# A nanobody on the helical face of a DUF2007 domain

The surface covered by this nanobody consists of two helices, the edge of a neighbouring strand and a short C-terminal tail. It belongs to a DUF2007 domain-containing protein from a Bacillota bacterium. Every structure and outcome described here comes from computation, not measurement.

Target sequence: MRDNRKDELVTLIEVDTLVRADLIRSILQGSGIPSYIPDEGFGSAYGGVFGLKIKVRREDLAKAREVLEGKS

Starting nanobody: QVQLQESGGGLVQAGGSLRLSCAASGGTSSKYILGWFRQAPGKEREFVAASQRRRKKTYYADSVRGRFTISRDNAKNTVYLEMNSLKPEDTAVYYCAAIKISLGLPPGDDEEMFWGQGTQVTVSS

This is the structural model for those sequences.
């Protein structure tokens, strides 16, 4: 049962522009942390760049927060 | 109030090199990520490189990794982008940016992003 929790994607941060999403995902990639943006953030008639959720695996959440806050 | 001013753009032949500078004023704190974005005509602005001061880390878009280097000179409050092995597809206006990321809050007014005026880079084939 614990394996299902390790695969769970959790929201790290929500952003409102592709520029910010691109930056954050590049920082996470450079730190070895996979990230995901599911389609649920694209629900508007205009393709939905509003409210983009950047998700990581639950096991990576604490590390991802340290990386983005700039803590070593 | 953060102010950013870019310089160093110009015309260069493919395979050439350029160094962009971005002078920051108005007291950028260590919370700001300093970086470079670019925008080619008819395309959306895209990430190029960033310097995360608090972790002393640098990050690059896949399209420029290995060719571009971001660095900073804290004494001059300046961040640089050294661009080597330039290709025609690197042609764009390059913007310096200062970006604060706020975790644990919804997107909103606490997030700040400041842009310079941009500097043109043109790479001829």

Residues are numbered sequentially along each chain, not by an antibody scheme. At the outset, the binder's framework residues Phe37, Phe47 and Trp115 cover the target helix that carries Val19, Asp22 and Leu23. CDR2 meets the target's tail, and CDR3 reaches from target Arg20 across to Ile13 and Leu68. All replacements are in the binder, and each variant is built on and compared with the template, the best design so far.

## 1. Positions 59 and 103

Once Tyr59 to Thr and Leu103 to Met are made, the predicted interaction is severely undermined. In the template, Tyr59 of CDR2 covers target Ile27 and Gly30, while Leu103 of CDR3 lies among target Ile13, Arg65, Leu68 and Glu69. Threonine has less reach than tyrosine, and methionine is more flexible than leucine. Either could matter, but the variant cannot be placed reliably on the target.

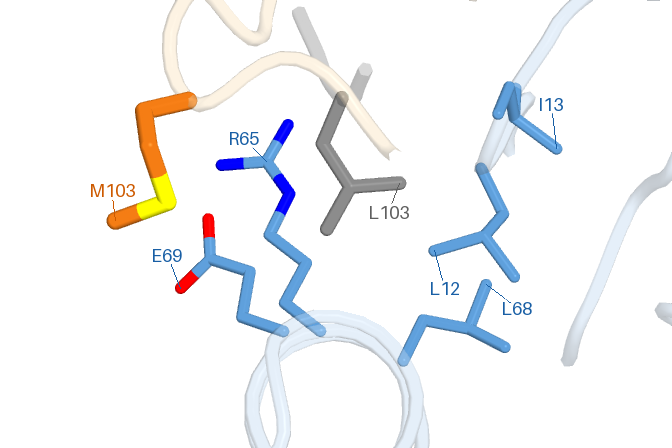
Leu103 to Met, overlaid on the earlier pose near target Ile13, Arg65 and Leu68, with the old side chain gray, the new one orange and target residues blue. In every panel, a dashed line is a polar contact in that particular model; the description keeps to bonds found in a majority of the models.

## 2. Positions 52 and 55

Predicted binding deteriorates sharply after Gln52 to Leu and Arg55 to Ser, both in CDR2. Leucine cannot reproduce the hydrogen bond from Gln52 to the backbone of target Val67. Serine is probably too short to replace Arg55, which lies along target Val67 and Gly70 and bonds to the Lys71 backbone. No dependable model of the complex tests these explanations.

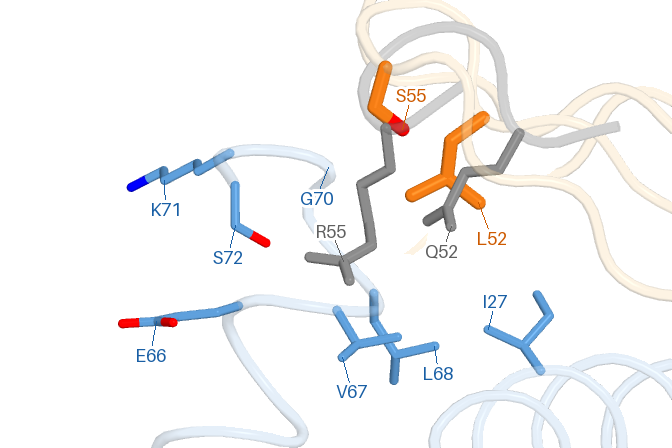
Gln52 to Leu and Arg55 to Ser, with target Val67, Gly70 and Lys71.

## 3. Positions 55 and 111

If Arg55 to Leu and Glu111 to Val are engineered into the binder, the target is predicted to find it a tighter partner. Leu55 gives up the arginine's hydrogen bond but rests against target Val67, Gly70 and Lys71. In CDR3, Val111 touches target Arg20, as the glutamate did, and adds a backbone hydrogen bond to it.

Elsewhere, binder Phe37 reaches target Leu23 and the Leu103 backbone bonds to target Glu69, while Pro107 leaves target Glu14. Compact nonpolar side chains may settle more easily here than long charged ones, though the two contributions cannot be separated. Both replacements enter the template.

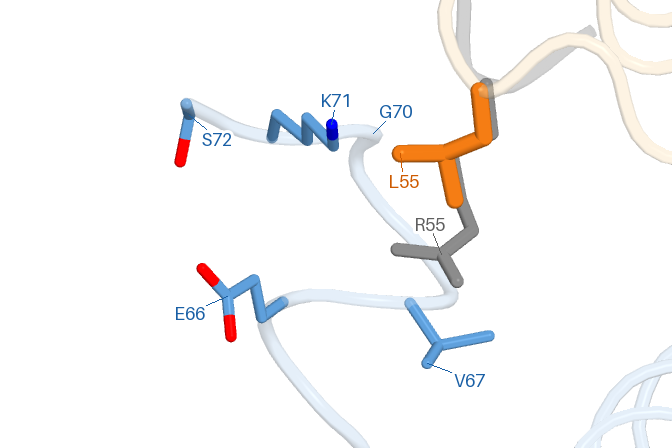
Arg55 to Leu, with target Val67, Gly70 and Lys71.

## 4. Positions 59 and 103

With Tyr59 to Leu and Leu103 to Lys, the modelled grip is far looser than before, and the binding geometry is uncertain. Leucine lacks the broad ring that covered target Ile27 and Gly30. Lysine brings a charge close to target Ile13, Leu68 and the like-charged Arg65, a plausible liability.

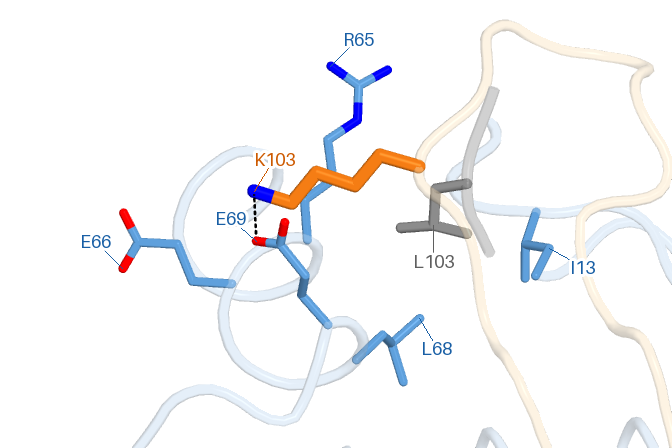
Leu103 to Lys, with target Ile13, Arg65, Leu68 and Glu69.

## 5. Positions 31 and 102

As long as Lys31 to Tyr and Ser102 to Thr are included, the binder is expected to outbind the template. Their own contacts do not explain this: position 31 in CDR1 makes no lasting contact in either form, and position 102 in CDR3 only grazes target Glu69.

The differences lie nearby. Binder Tyr32 now bonds to the backbone of target Leu68 and leans on Glu69, whose backbone bonds with binder Arg54. Gln52 loses its bond to target Val67, and Leu55 its contact with target Lys71. An indirect adjustment of the loops is plausible. Both replacements are carried forward.

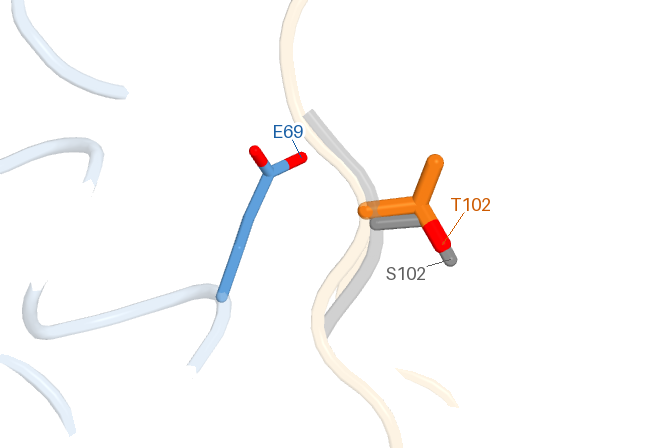
Ser102 to Thr, with target Glu69.

## 6. Positions 32 and 104

Once Tyr32 to Asp and Gly104 to Ser are made, the predicted interaction is preserved at about the template's level. Asp32 gives up the tyrosine's contacts with target Leu68 and Glu69 and merely brushes Gly70, while Ser104 skims target Arg65. CDR2 may compensate: Gln52 and Arg54 bond to the backbone of target Val67 and Gly70, respectively, and Leu55 reaches target Ser72. The template stays unchanged.

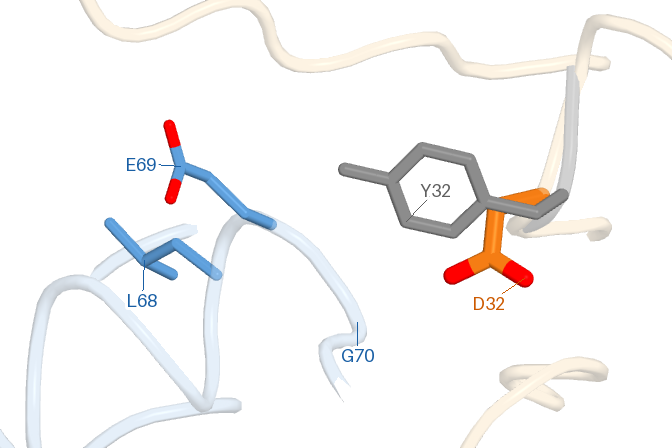
Tyr32 to Asp, with target Leu68, Glu69 and Gly70.

## 7. Positions 103 and 109

Computed binding deteriorates greatly after Leu103 to Tyr and Asp109 to Ser. Tyr103 still touches target Arg65 but trades Ile13, Leu68 and Glu69 for Gly70 and Lys71, forming a backbone bond with Lys71. Ser109 meets target Ile13, where aspartate had no regular contact. Binder Tyr32, Phe47 and Arg54 lose hydrogen bonds, and new contacts from Ile33 and Gln52 apparently fall short. The ring may not fit the leucine's site.

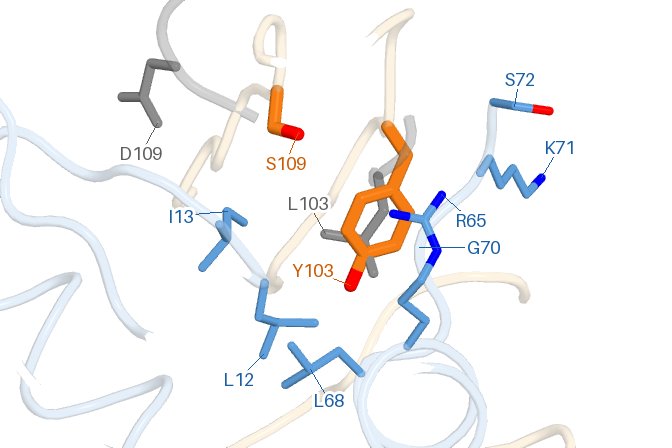
Leu103 to Tyr and Asp109 to Ser, with target Ile13, Arg65, Leu68 and Lys71.

## 8. Positions 33 and 55

If Ile33 to Ser and Leu55 to Met are introduced, the target is expected to find the binder a much looser partner. Ser33 loses a faint contact with target Ile27, and Met55 no longer holds target Val67 and Gly70. Binder Tyr32 and Arg54 also lose their bonds to that region, although Gln52 regains one. Hydrophobicity at 55 thus seems insufficient, unless the loss of Ile33 is what unsettles the loops.

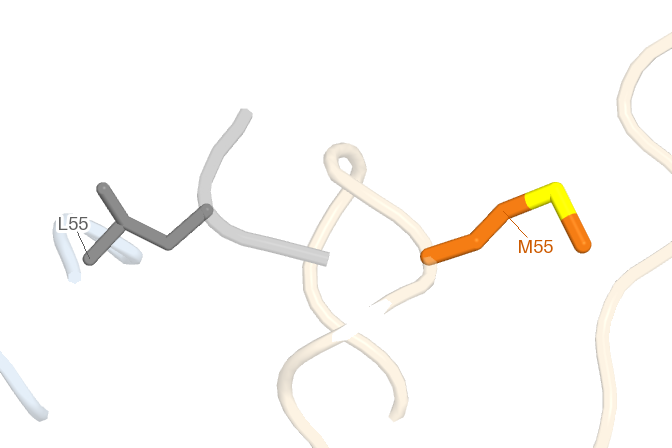
Leu55 to Met, with the earlier binder overlaid on the new pose and no target residue near enough to draw.

## 9. Positions 33 and 102

The variant with Ile33 to Val and Thr102 to His has a much looser predicted grip. Val33 keeps the light contact with target Ile27, whereas His102 loses that with target Glu69. Hydrogen bonds from binder Tyr32, Phe47 and Arg54 disappear, suggesting that these peripheral positions influence how the whole binder sits.

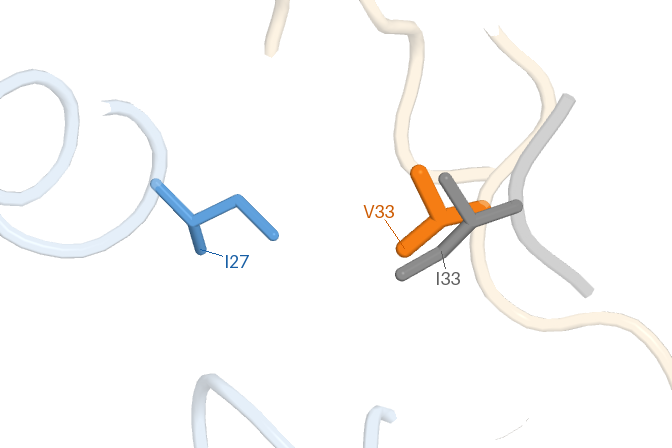
Ile33 to Val, with target Ile27.

## 10. Positions 108 and 111

With Gly108 to Asn and Val111 to Ala included, the binder is predicted to underperform the template by a wide margin. Local contacts offer little explanation, since position 108 stays clear of the target and Ala111 retains both the contact and the backbone bond with target Arg20. Farther off, Tyr32 disengages and Leu103 loses its bond to target Glu69. Losing glycine's flexibility or valine's bulk may reshape CDR3.

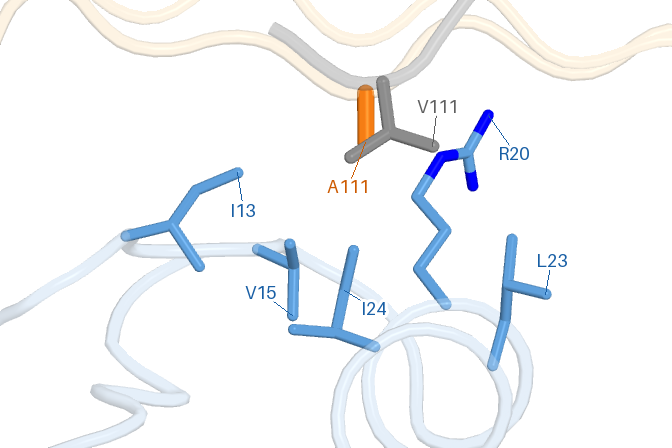
Val111 to Ala, with target Ile13, Val15, Arg20 and Leu23.

## 11. Positions 99 and 102

Once Ile99 to Tyr and Thr102 to Arg are made, the computed interaction is badly undermined, leaving no trustworthy arrangement of the two proteins. Ile99 of CDR3 rests on target Leu23, where a ring may be too large. Arginine also adds length and charge at a position that only skirted target Glu69.

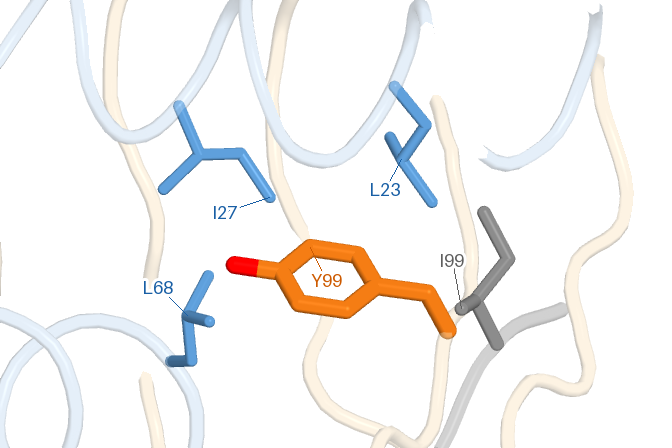
Ile99 to Tyr, with target Leu23, Ile27 and Leu68.

## 12. Positions 50 and 101

Predicted binding falls steeply after Ala50 to Phe and Ile101 to Lys. Ala50 of CDR2 lies just within reach of target Leu23, and Ile101 of CDR3 bridges target Ile24 and Leu68. Crowding by the ring and burial of the lysine's charge are both plausible, but the model is too uncertain to distinguish them.

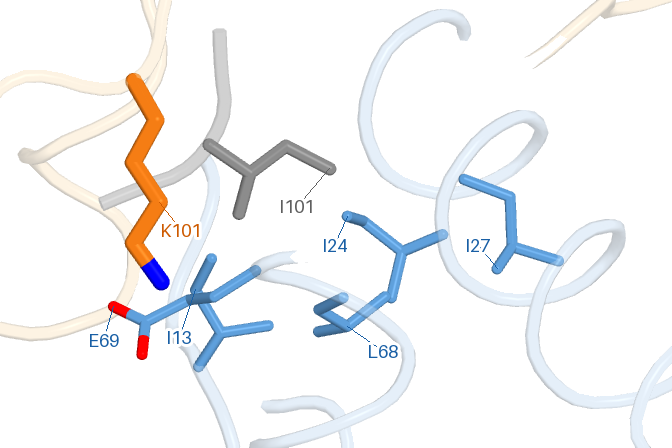
Ile101 to Lys, overlaid on the earlier pose near target Ile24, Ile27 and Leu68.

## 13. Positions 109 and 113

If Asp109 to Phe and Met113 to Val are built in, the binder is predicted to be a far looser partner, with no well-defined placement. Asp109 has no regular target contact, whereas Met113 lies against target Arg20. Valine may be too short for that role, or the phenylalanine may alter the conformation of CDR3.

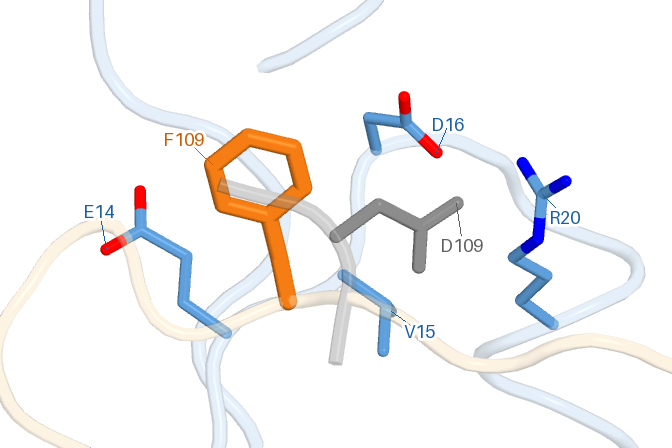
Asp109 to Phe, with target Glu14, Val15, Asp16 and Arg20.

## 14. Positions 55 and 110

With Leu55 to Glu and Asp110 to Ile, the modelled grip is far looser. Glu55 leaves target Val67 and Gly70 and only brushes Ser72, consistent with a carboxylate being ill suited to that nonpolar patch. Ile110 loses a marginal contact with target Ile13, which binder Asp109 now touches. Arg54 releases the target's tail, and Tyr32 loses its hydrogen bond.

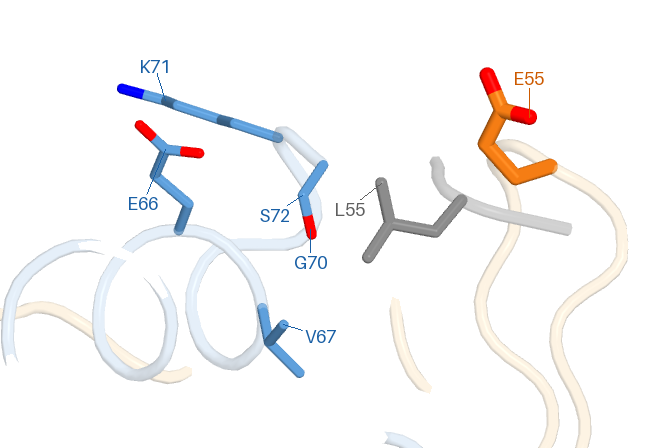
Leu55 to Glu, with target Val67, Gly70 and Ser72.

## 15. Positions 103 and 111

As long as Leu103 to Ile and Val111 to Pro are present, the binder is expected to fall well short of the template. Ile103 exchanges target Leu68 for Leu12, and Pro111 adds target Ile13 and Val15 to its Arg20 contact. However, binder Tyr32, Phe47 and Arg54 lose hydrogen bonds, and binder Asp110 approaches the like-charged target Asp16. Both new residues restrict the backbone and may distort CDR3.

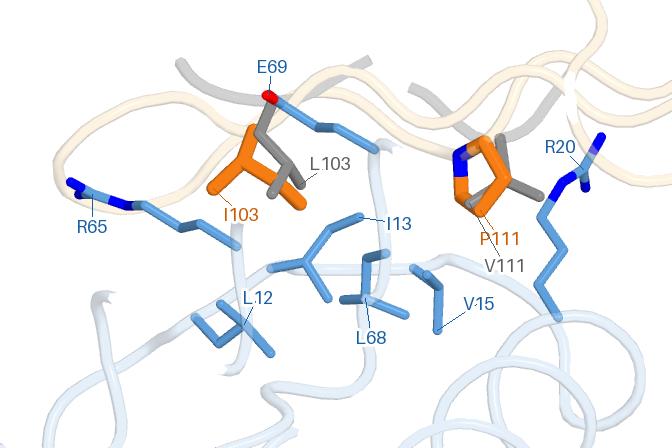
Leu103 to Ile and Val111 to Pro, with target Leu12, Ile13, Arg20 and Leu68.

## 16. Positions 55 and 110

Once Leu55 to Arg and Asp110 to Thr are made, the predicted interaction is weakened. The restored arginine covers target Val67 and Gly70 as leucine does, and Thr110 remains at the fringe of target Ile13. Binder Gln52 and Asp109 gain contacts, but Arg54 loses its hold on target Glu69 and Gly70. This fits a preference for leucine at 55, although Thr110 may contribute.

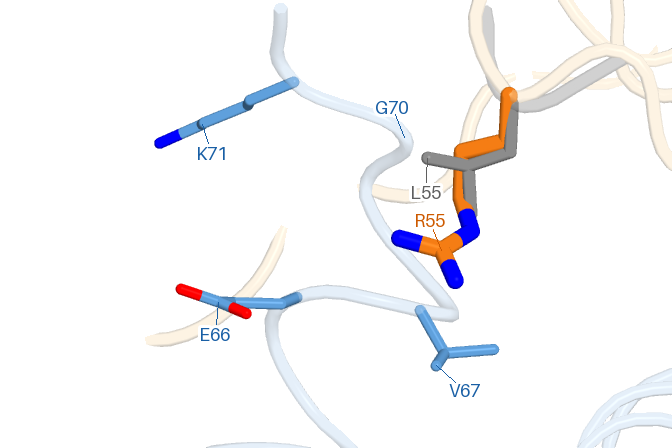
Leu55 to Arg, with target Val67, Gly70 and Lys71.

## 17. Positions 32 and 111

Computed binding deteriorates markedly after Tyr32 to Val and Val111 to Trp. Val32 only grazes target Glu69 and Gly70. Trp111 spreads over target Ile13, Val15, Arg20, Leu23 and Ile24 but loses the backbone bond to Arg20. Binder Phe37 leaves target Leu23, and Phe47 loses its bond to target Asp22. Since Tyr32 is dispensable in variant 6, the likelier cause is the indole wedging the surfaces apart.

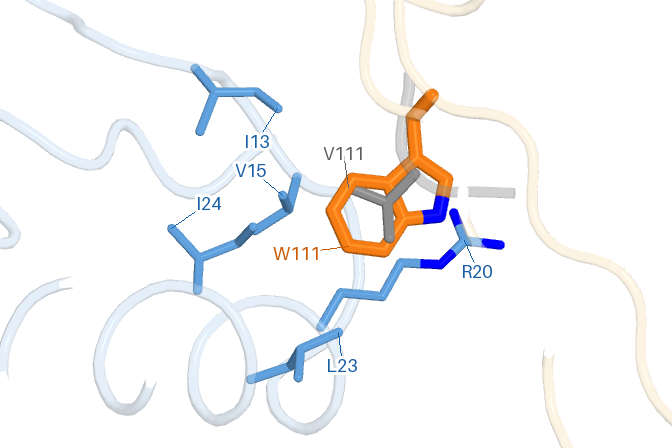
Val111 to Trp, with target Ile13, Val15, Arg20, Leu23 and Ile24.

## 18. Positions 101 and 103

If Ile101 to Phe and Leu103 to Val are engineered in, the target is predicted to find the binder a much looser partner. Both original side chains touch target Leu68. Enlarging one and shortening the other preserves hydrophobicity but probably spoils the fit, and no reliable complex emerges.

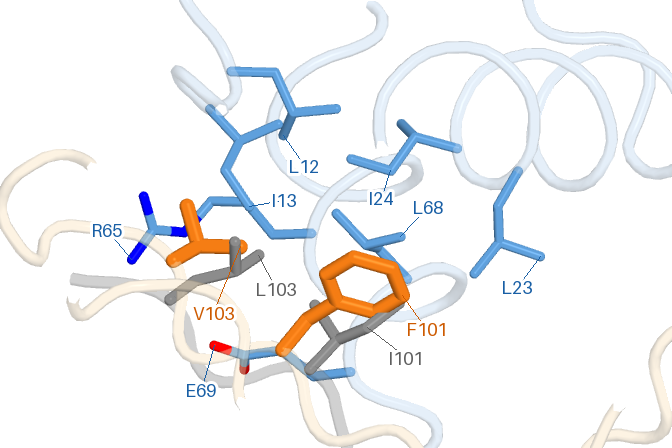
Ile101 to Phe and Leu103 to Val, with target Ile13, Ile24 and Leu68.

## 19. Positions 54 and 99

The variant with Arg54 to Lys and Ile99 to Tyr has a far looser predicted grip and an unresolved orientation. Lysine keeps the charge but lacks the guanidinium group of Arg54, which bonds to the backbone of target Glu69 and lies over Gly70. Tyr99 accompanies a large loss here and in variant 11, suggesting, without proving, that a ring fits poorly over target Leu23.

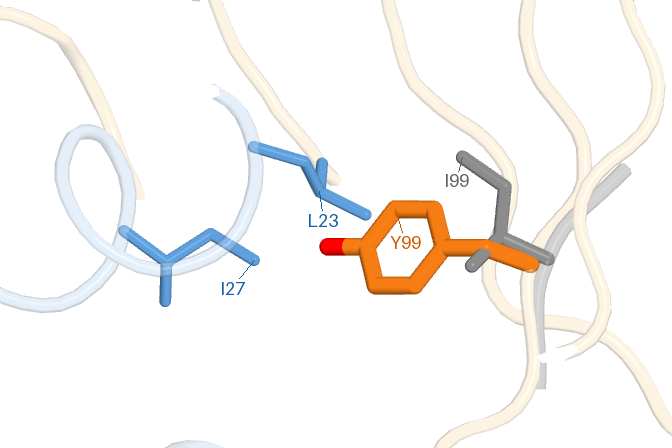
Ile99 to Tyr, with target Leu23 and Ile27.

## The resulting design

The best design is variant 5, which carries Lys31 to Tyr, Arg55 to Leu, Ser102 to Thr and Glu111 to Val. Its predicted binding is far better than that of the starting nanobody, and its interface is modelled with moderate confidence.

Final nanobody: QVQLQESGGGLVQAGGSLRLSCAASGGTSSYYILGWFRQAPGKEREFVAASQRRLKKTYYADSVRGRFTISRDNAKNTVYLEMNSLKPEDTAVYYCAAIKITLGLPPGDDVEMFWGQGTQVTVSS

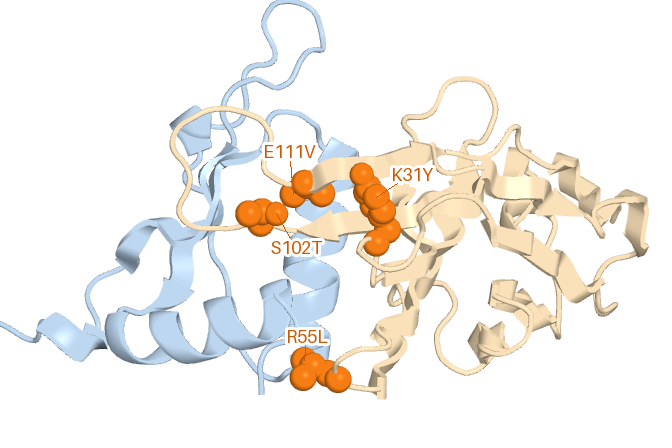
The final complex, with the target pale blue, the binder pale orange and the side chains that differ from the start as orange spheres.

## What the target wants from a binder

The predictions favor an aromatic cover for the helix running from target Val19 to Gly30, supplied by binder Phe37, Phe47, Tyr59 and Trp115. Beside it, they favor medium-sized aliphatic side chains: Ile99 on target Leu23, Ile101 between target Ile24 and Leu68, and Leu103 among target Ile13, Arg65, Leu68 and Glu69. Binder Val111 and Met113 meet target Arg20.

At the target's tail, the preferred combination is binder Leu55 against Val67 and Gly70, with Arg54 bonding to the exposed backbone. Tyr31 and Thr102 appear to help indirectly as a pair, while Tyr32 can be replaced in at least one setting.

Because replacements come in pairs, individual preferences remain inferences. The predictions argue against large rings at 50, 99, 101, 103 and 111, against charge at 55, 101 and 103, and against smaller side chains at 59. Even conservative replacements of Leu103 accompany large predicted losses, so shape appears to matter as much as hydrophobicity.